# Side-chain swaps in a minibinder for a DUF4326 protein

The target is a DUF4326 domain-containing protein from Chloroflexota, and the sequence used may cover just one of its domains.

Target sequence: MCSITNFKRYGSIQALNQAFGDHWVYIGRANSYAGLEQSPLANPFKVKDFGGRGRTLPHYRRWLWERIQAGDEVILNALKAIADDTVLVCWCKPGPCHGDVVKAAAAWVRNQTDA

Starting binder, 94 residues: EIDFSQLSEEELIEILLSSEGSNLQDLVFDLWDSLRESKSGGEAARIFKRVIAELARRVSSPEHKRFLDFMAAVISAELESESEEFEDEDDEEQ

The predicted pose of the binder on its target:
Amino acid sequence: MCSITNFKRYGSIQALNQAFGDHWVYIGRANSYAGLEQSPLANPFKVKDFGGRGRTLPHYRRWLWERIQAGDEVILNALKAIADDTVLVCWCKPGPCHGDVVKAAAAWVRNQTDA
Amino acid sequence: EIDFSQLSEEELIEILLSSEGSNLQDLVFDLWDSLRESKSGGEAARIFKRVIAELARRVSSPEHKRFLDFMAAVISAELESESEEFEDEDDEEQ
């Protein structure tokens, strides 16, 4: 199953490329300072709106399932691009992170298409 | 609306099986949230997995079977993350 790291540990896209080559995938919101474009897998539920860390995850798992069930090609293609050697890059680890849901969903989607 | 914390596993299964159509998925999400609020992560997972395994045997809808399999995968990954002992950093989702 893929791994998850915080962008802050590397500090730049160049450092990520140096560490992981092209095997990393950003899963956060757009960040112009870091040169990161919005991921379709970004958590749409802001921590400040839901009362703290981890409190967005119940909403994120429902949202992601609804997108998968609806056949959202952008979401499904993003999940299919995540392999067992992919490093997911977020801003929230080591705290509770939507990347944990993404990690499980990506593995699950691959198993549906391979079976 | 439903207080899942007061119900046996058999009662949970019967309530979930009596739900219609799309309500099953909402109730399964609510069940997990309720277990996580009232039980340890390990106990919540054991109860939840037993309940959804039995539901998966009893529902006929392929979509419901897929959903239940998805939930089993997601809750397992979330619990593995919680075993980490690092303090959370203050951050804003970006």
């Amino acid at each position: 199953m893929c791994s998850i790291t915080n962008f802050k540990r590397y500090g730049s896209i160049q450092a990520l490329n140096q560490a992981f080559g092209d095997h990393w995938v950003y899963i956060g919101r757009a960040n112009s300072y870091a040169g990161l474009e919005q991921s379709p897998l970004a958590n749409p539920f802001k921590v400040k709106d839901f009362g703290g860390r981890g409190r967005t995850l119940p909403h994120y798992r429902r949202w992601l399932w609804e997108r998968i069930q609806a056949g959202d090609e952008v979401i499904l293609n993003a999940l299919k691009a995540i392999a067992d050697d992919t490093v997911l890059v977020c801003w929230c680890k080591p705290g509770p992170c939507h990347g944990d849901v993404v990690k499980a969903a990506a593995a699950w989607v691959r198993n549906q298409t391979d079976a | 609306e439903i207080d899942f914390s007061q119900l046996s596993e058999e009662e949970l299964i019967e309530i979930l099986l009596s739900s219609e159509g799309s309500n099953l998925q909402d109730l399964v999400f609510d069940l997990w949230d309720s277990l996580r609020e009232s039980k340890s992560g390990g106990e919540a997972a054991r109860i939840f997995k037993r309940v959804i395994a039995e539901l998966a045997r009893r529902v006929s809808s392929p979509e419901h079977k897929r959903f239940l399999d998805f939930m089993a995968a997601v809750i397992s990954a979330e619990l593995e993350s919680e075993s980490e002992e690092f303090e959370d950093e203050d951050d804003e989702e970006q």

The site was mostly helical, with aromatic Trp65 and Trp108, small nonpolar Val101 and Ala104, and positively charged Arg61, Arg62 and Lys103. The binder faced it chiefly with its second and fourth helices. All structures and binding outcomes here were computed, not measured.

Each design was made from the best design so far and compared with it. Swaps always refer to the binder.

## Glu87→Arg

With Glu87→Arg made, the binder was predicted to grip about as tightly as the starting design. Neither side chain kept a lasting contact with the target, which probably explains why reversing this charge on the fourth helix mattered so little. Glu87 stayed.

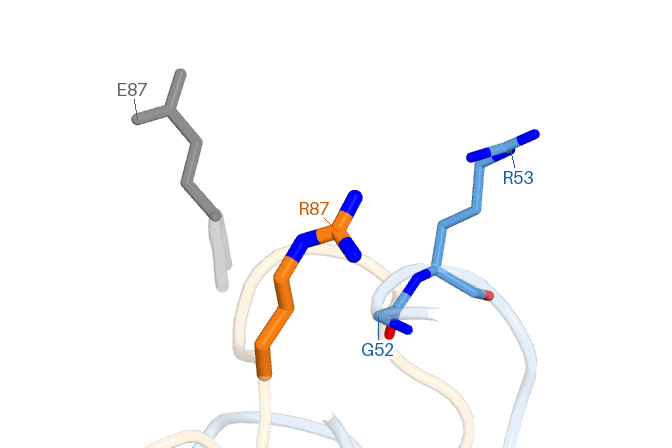
Glu87→Arg near target Gly52 and Arg53, with the old binder overlaid on the new pose, the old side chain gray, the new one orange and target residues blue. The close-ups each come from a single predicted structure, whose polar contacts are dashed; only those that persist from model to model count as bonds in the text.

## Ala73→Met

The binder bearing Ala73→Met engaged the target more tightly in the prediction. Alanine, on the fourth helix, had only grazed target Ala104, whereas methionine reached target Met1, Ala107 and Trp108. Its long, flexible side chain likely covered nonpolar surface that a methyl group could not. This became the best design so far.

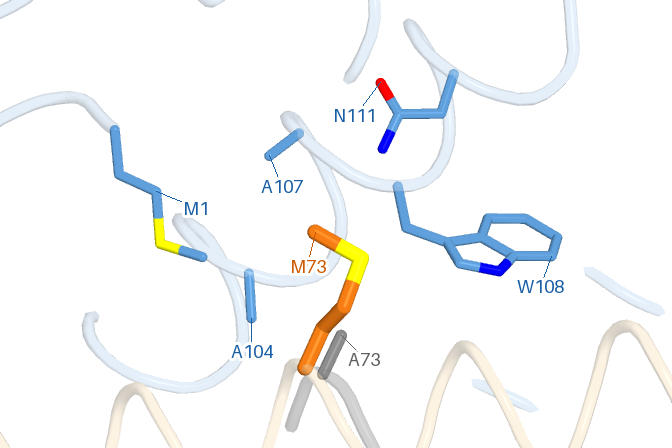
Ala73→Met among target Met1, Ala104, Ala107 and Trp108.

## Asp33→Ala

Asp33→Ala read as a probable loss in predicted affinity. From the second helix, aspartate had rested against target Pro58 and formed a salt bridge with target Arg61. Alanine merely brushed the proline and offered the arginine no opposite charge, a plausible cause of the loss. Asp33 was retained.

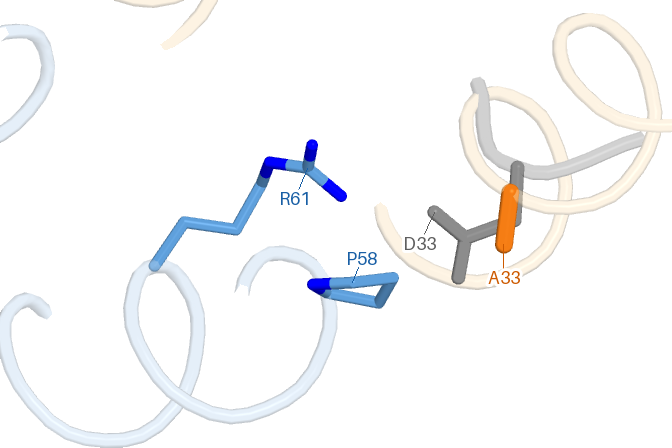
Asp33→Ala beside target Pro58 and Arg61.

## Ala77→Val

Ala77→Val made no real difference to modelled binding. Alanine touched target Lys103, and valine added target Met1, Asp100 and Ala104. Meanwhile, binder Met73, one helical turn away, exchanged target Trp108 for Ala104, so gains and losses may have cancelled. The swap was not kept.

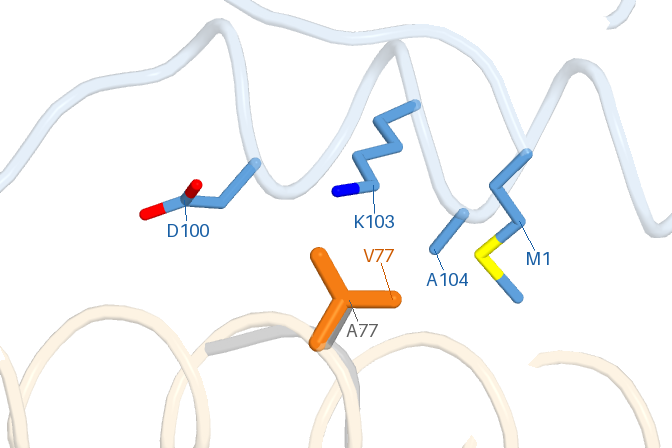
Ala77→Val with target Met1, Asp100, Lys103 and Ala104.

## Asp26→Asn/Glu84→Arg

The Asp26→Asn/Glu84→Arg variant brought neither gain nor loss in predicted binding. Neutral asparagine gave up the salt bridge to target Arg62, but binder Asp33 picked one up with that arginine, perhaps compensating. Position 84 had no persistent target contact before or after. Neither swap was adopted.

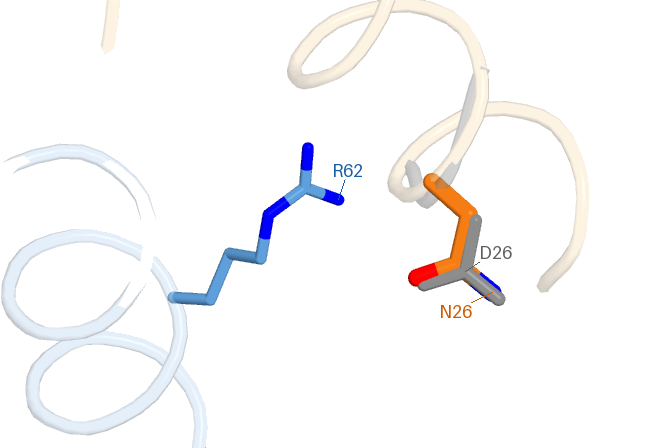
Asp26→Asn next to target Arg62.

## Phe70→His

Phe70→His was predicted to weaken binding. Both rings lay against target Trp65, Ala105 and Trp108, but histidine is smaller and more polar, and probably suited this greasy patch less well. Elsewhere, binder Val74 lost touch with target Val101. Phe70 stayed.

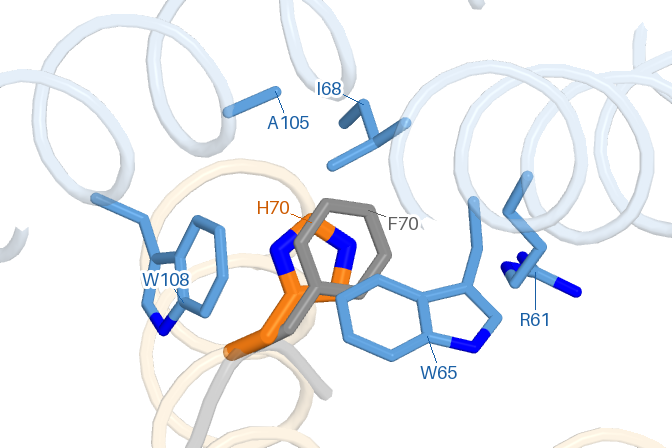
Phe70→His amid target Trp65, Ile68, Ala105 and Trp108.

## Asp69→Ser/Ala77→Val

After Asp69→Ser/Ala77→Val, the computed grip was about that of the best design so far. Serine hydrogen-bonded to target Trp108, which aspartate had simply leaned on, while binder Arg66 lost its backbone hydrogen bond to the same residue. Val77 again spread over target Met1, Asp100, Lys103 and Ala104. The new contacts brought no net benefit, and both swaps were set aside.

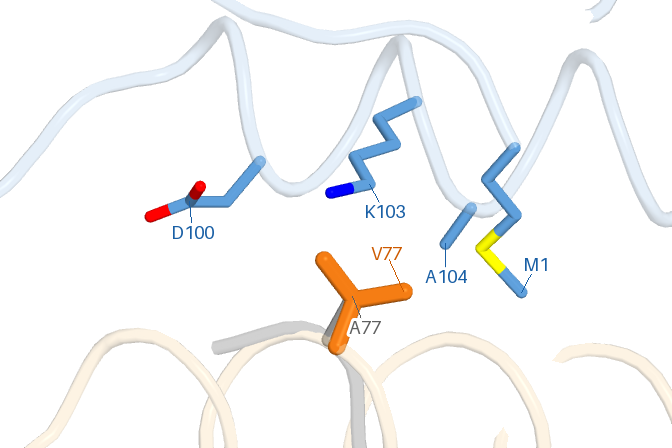
Ala77→Val, from the paired swap, near target Met1, Asp100, Lys103 and Ala104.

## Trp32→Tyr/Glu85→Asp

The binder carrying Trp32→Tyr/Glu85→Asp was modelled as holding on about as tightly as before. Tyrosine preserved the aromatic contact with target Arg61, while the shorter acid at 85 all but withdrew from target Pro94. Both swaps conserved side-chain character, which may be why they were tolerated. Neither went forward.

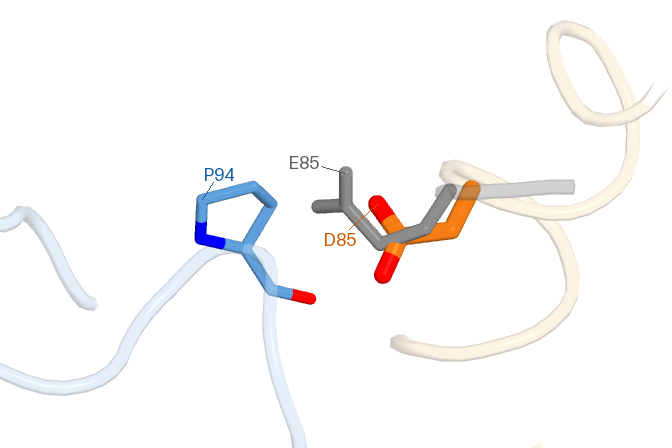
Glu85→Asp beside target Pro94.

## Asp33→Ala/Met73→Ala

For Asp33→Ala/Met73→Ala, the prediction was a large loss in affinity. Position 33 let go of target Pro58 and Arg61, and position 73 kept only glancing contact with target Ala104 and Trp108. The drop exceeded that from Asp33→Ala alone, suggesting that the salt bridge and the methionine each contributed. Both swaps were rejected.

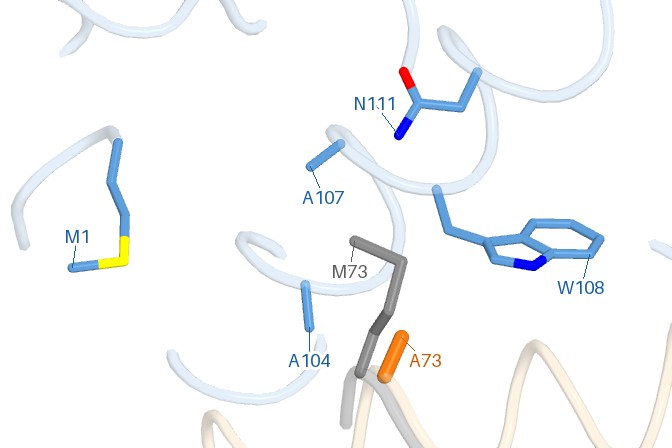
Met73→Ala with target Met1, Ala104, Ala107 and Trp108.

## Gln25→Val/Phe70→Trp

Gln25→Val/Phe70→Trp left modelled binding essentially the same. Valine could not reproduce glutamine's hydrogen bond to target Trp65. The larger ring at 70 kept target Trp65 and Trp108, left Ala105, and reached Arg61, Leu64 and Val101. One swap may have offset the other, but neither was tested alone, and neither was kept.

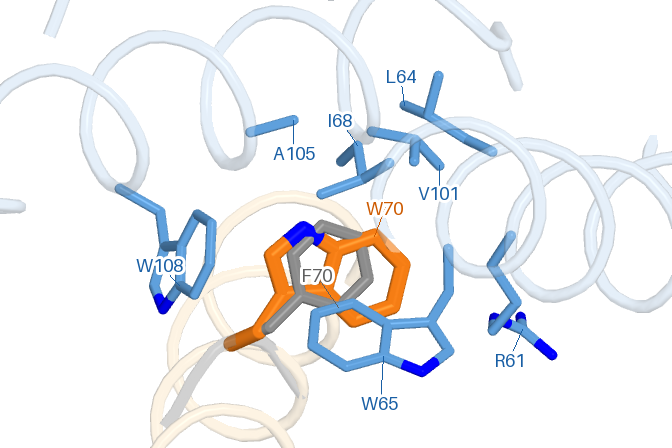
Phe70→Trp among target Arg61, Leu64, Trp65, Val101 and Trp108.

## Ala77→Lys

The Ala77→Lys variant was predicted to bind far worse. Lysine kept the contact with target Lys103 and added target Ala104, so lost contacts did not explain the result. A long, positive side chain beside the target's own lysine was likely unfavorable, where small, neutral valine had been tolerated. Ala77 remained.

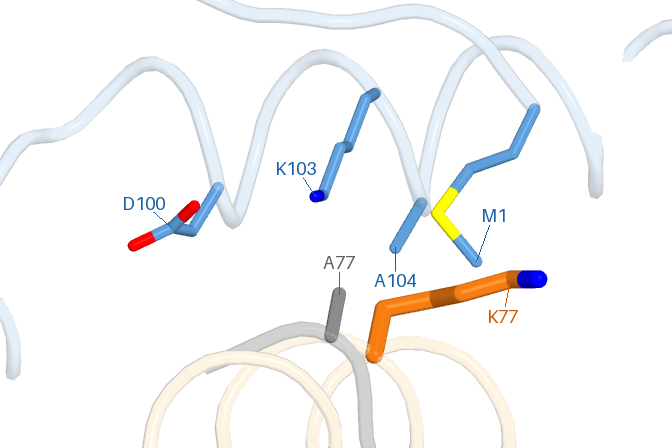
Ala77→Lys near target Asp100, Lys103 and Ala104.

## Ala77→Arg

Ala77→Arg was expected to weaken binding sharply. Arginine lay against target Met1 and Ala104 and no longer touched Lys103, while binder Arg66 lost its backbone hydrogen bond to target Trp108. As with lysine, charge, bulk or both probably caused the trouble. The swap was discarded.

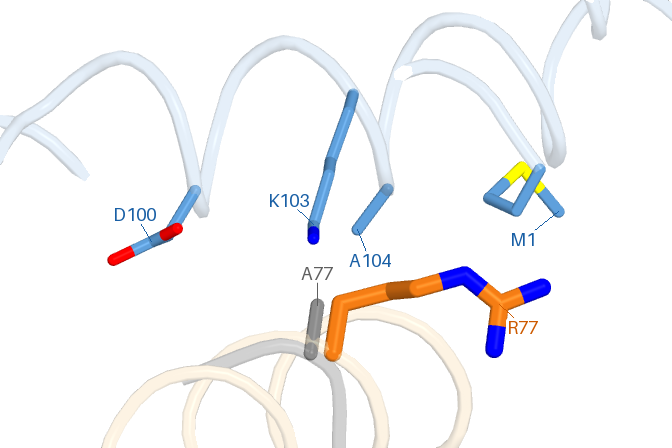
Ala77→Arg with target Met1, Asp100, Lys103 and Ala104.

## Phe29→Gln/Ala77→Tyr

Once Phe29→Gln/Ala77→Tyr was made, the predicted grip was looser. On the second helix, phenylalanine had spanned target Arg61, Arg62 and Trp65. Glutamine hydrogen-bonded to Arg61 and still touched Arg62, but lost the tryptophan. Tyr77 met target Lys103 and Ala104. Either the missing aromatic contact or the bulk at 77 could have been responsible, and neither swap was retained.

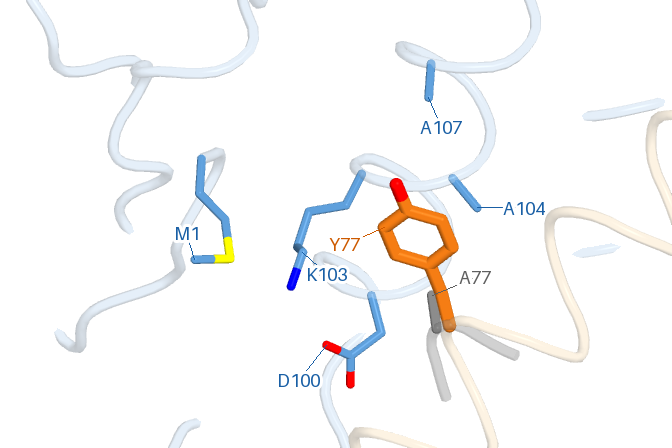
Ala77→Tyr beside target Lys103, Ala104 and Ala107.

## Phe29→Ile/Val74→Thr

The binder bearing Phe29→Ile/Val74→Thr engaged the target much less tightly in the model. Of phenylalanine's partners, isoleucine kept only target Arg62. Threonine brought a hydroxyl close to nonpolar target Val101 and traded Ala104 for Arg61. Binder Asp33 also lost its hold on target Pro58 and Arg61. The damage could not be assigned to one swap, and both were dropped.

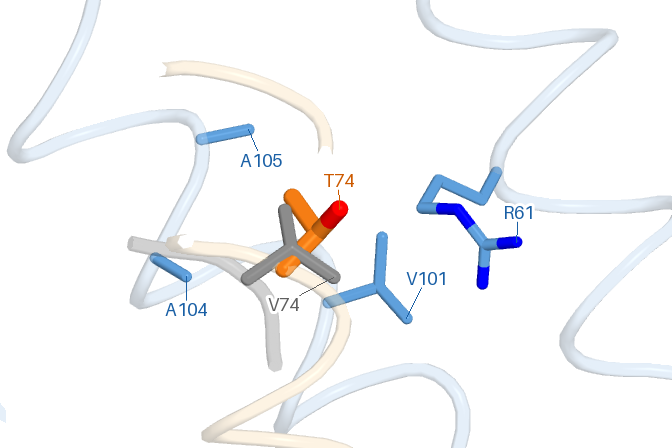
Val74→Thr among target Arg61, Val101, Ala104 and Ala105.

## Phe67→Ser

Phe67→Ser read as a major loss in computed affinity. Serine still touched target Trp65 from the fourth helix, but a small polar group cannot cover a tryptophan as a phenyl ring does. Binder Phe29 also came off Trp65, and binder Asp30 lost its salt bridge to target Arg62, hinting that Phe67 helped position the second helix too. It stayed.

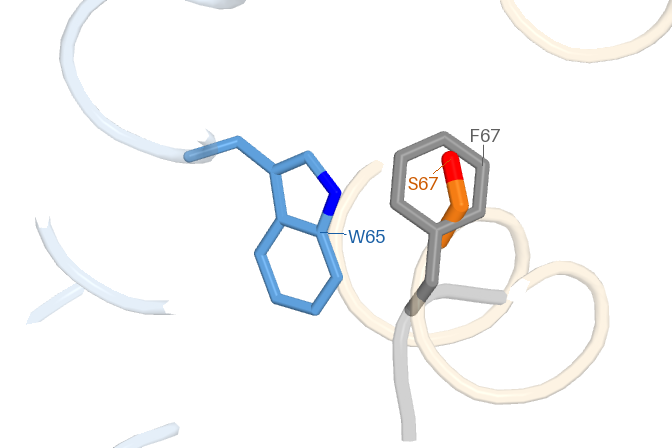
Phe67→Ser against target Trp65.

## Ser18→Ala/Lys39→Phe

Ser18→Ala/Lys39→Phe made the binder a better one by predicted affinity. Position 18, in the first helix, and position 39, in a loop, had no stable contact with the target before or after. The only addition was binder Val74 touching target Arg61, which had also appeared in weaker designs, so the contacts did not explain the gain. The pair was carried forward in the new best design so far.

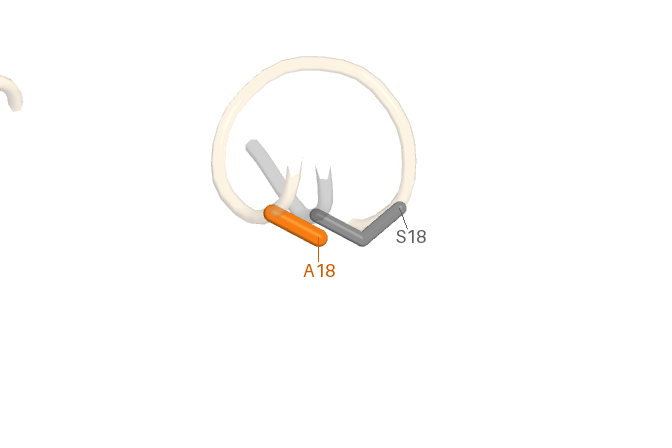
Ser18→Ala, with no target residue near enough to be drawn.

## Asp26→Asn/Met73→Ala

The Asp26→Asn/Met73→Ala variant was computed to bind worse. The binder shifted on the target, Asn26 lacked the salt bridge to target Arg62, and Ala73 fell short of target Met1, Ala107 and Trp108. Asn26 had been tolerated in an earlier pair, making the lost methionine the likelier cause, though this design did not isolate it. Both swaps were left out.

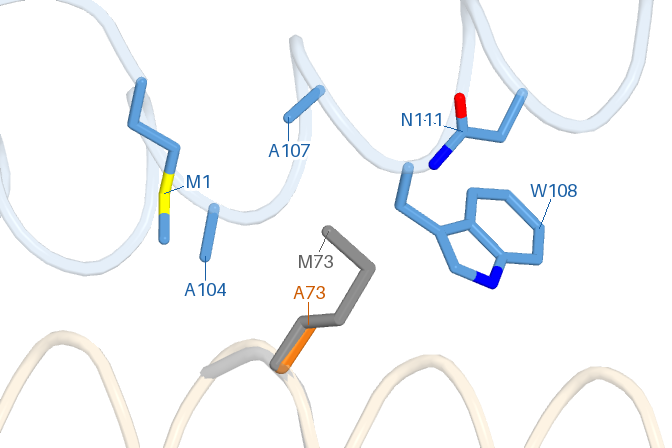
Met73→Ala near target Met1, Ala104, Ala107 and Trp108.

## What this target wants from a binder

The best design overall carried Ser18→Ala/Lys39→Phe/Ala73→Met. It was predicted to bind better than the starting design, with a confidently modelled interface.

Final sequence: EIDFSQLSEEELIEILLASEGSNLQDLVFDLWDSLRESFSGGEAARIFKRVIAELARRVSSPEHKRFLDFMAMVISAELESESEEFEDEDDEEQ

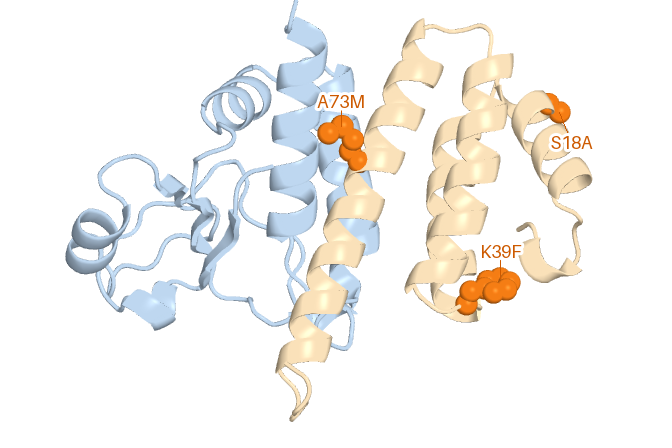
The final complex, with the target pale blue, the binder pale orange and side chains that differ from the start as orange spheres.

The predictions favored a nonpolar core over target Trp65 and Trp108: phenylalanine at binder position 67, a large hydrophobic ring at 70, and methionine at 73 reaching toward target Met1 and Ala107. Binder Phe29 and Val74 also looked worth preserving, although they were changed only in pairs.

Beside that core, the predictions favored acids facing target Arg61 and Arg62. Binder Asp33 mattered, while Asp26 seemed more dispensable, with Asp30 also serving Arg62. Position 77, next to target Lys103, suited a small neutral residue such as alanine or valine. Ala18 and Phe39 helped as a pair, for reasons that remained unclear.

The swaps the predictions argued against were those that put lysine or arginine at 77, removed the acid at 33, shortened Met73, or replaced the rings at 67 and 70 with smaller, more polar side chains.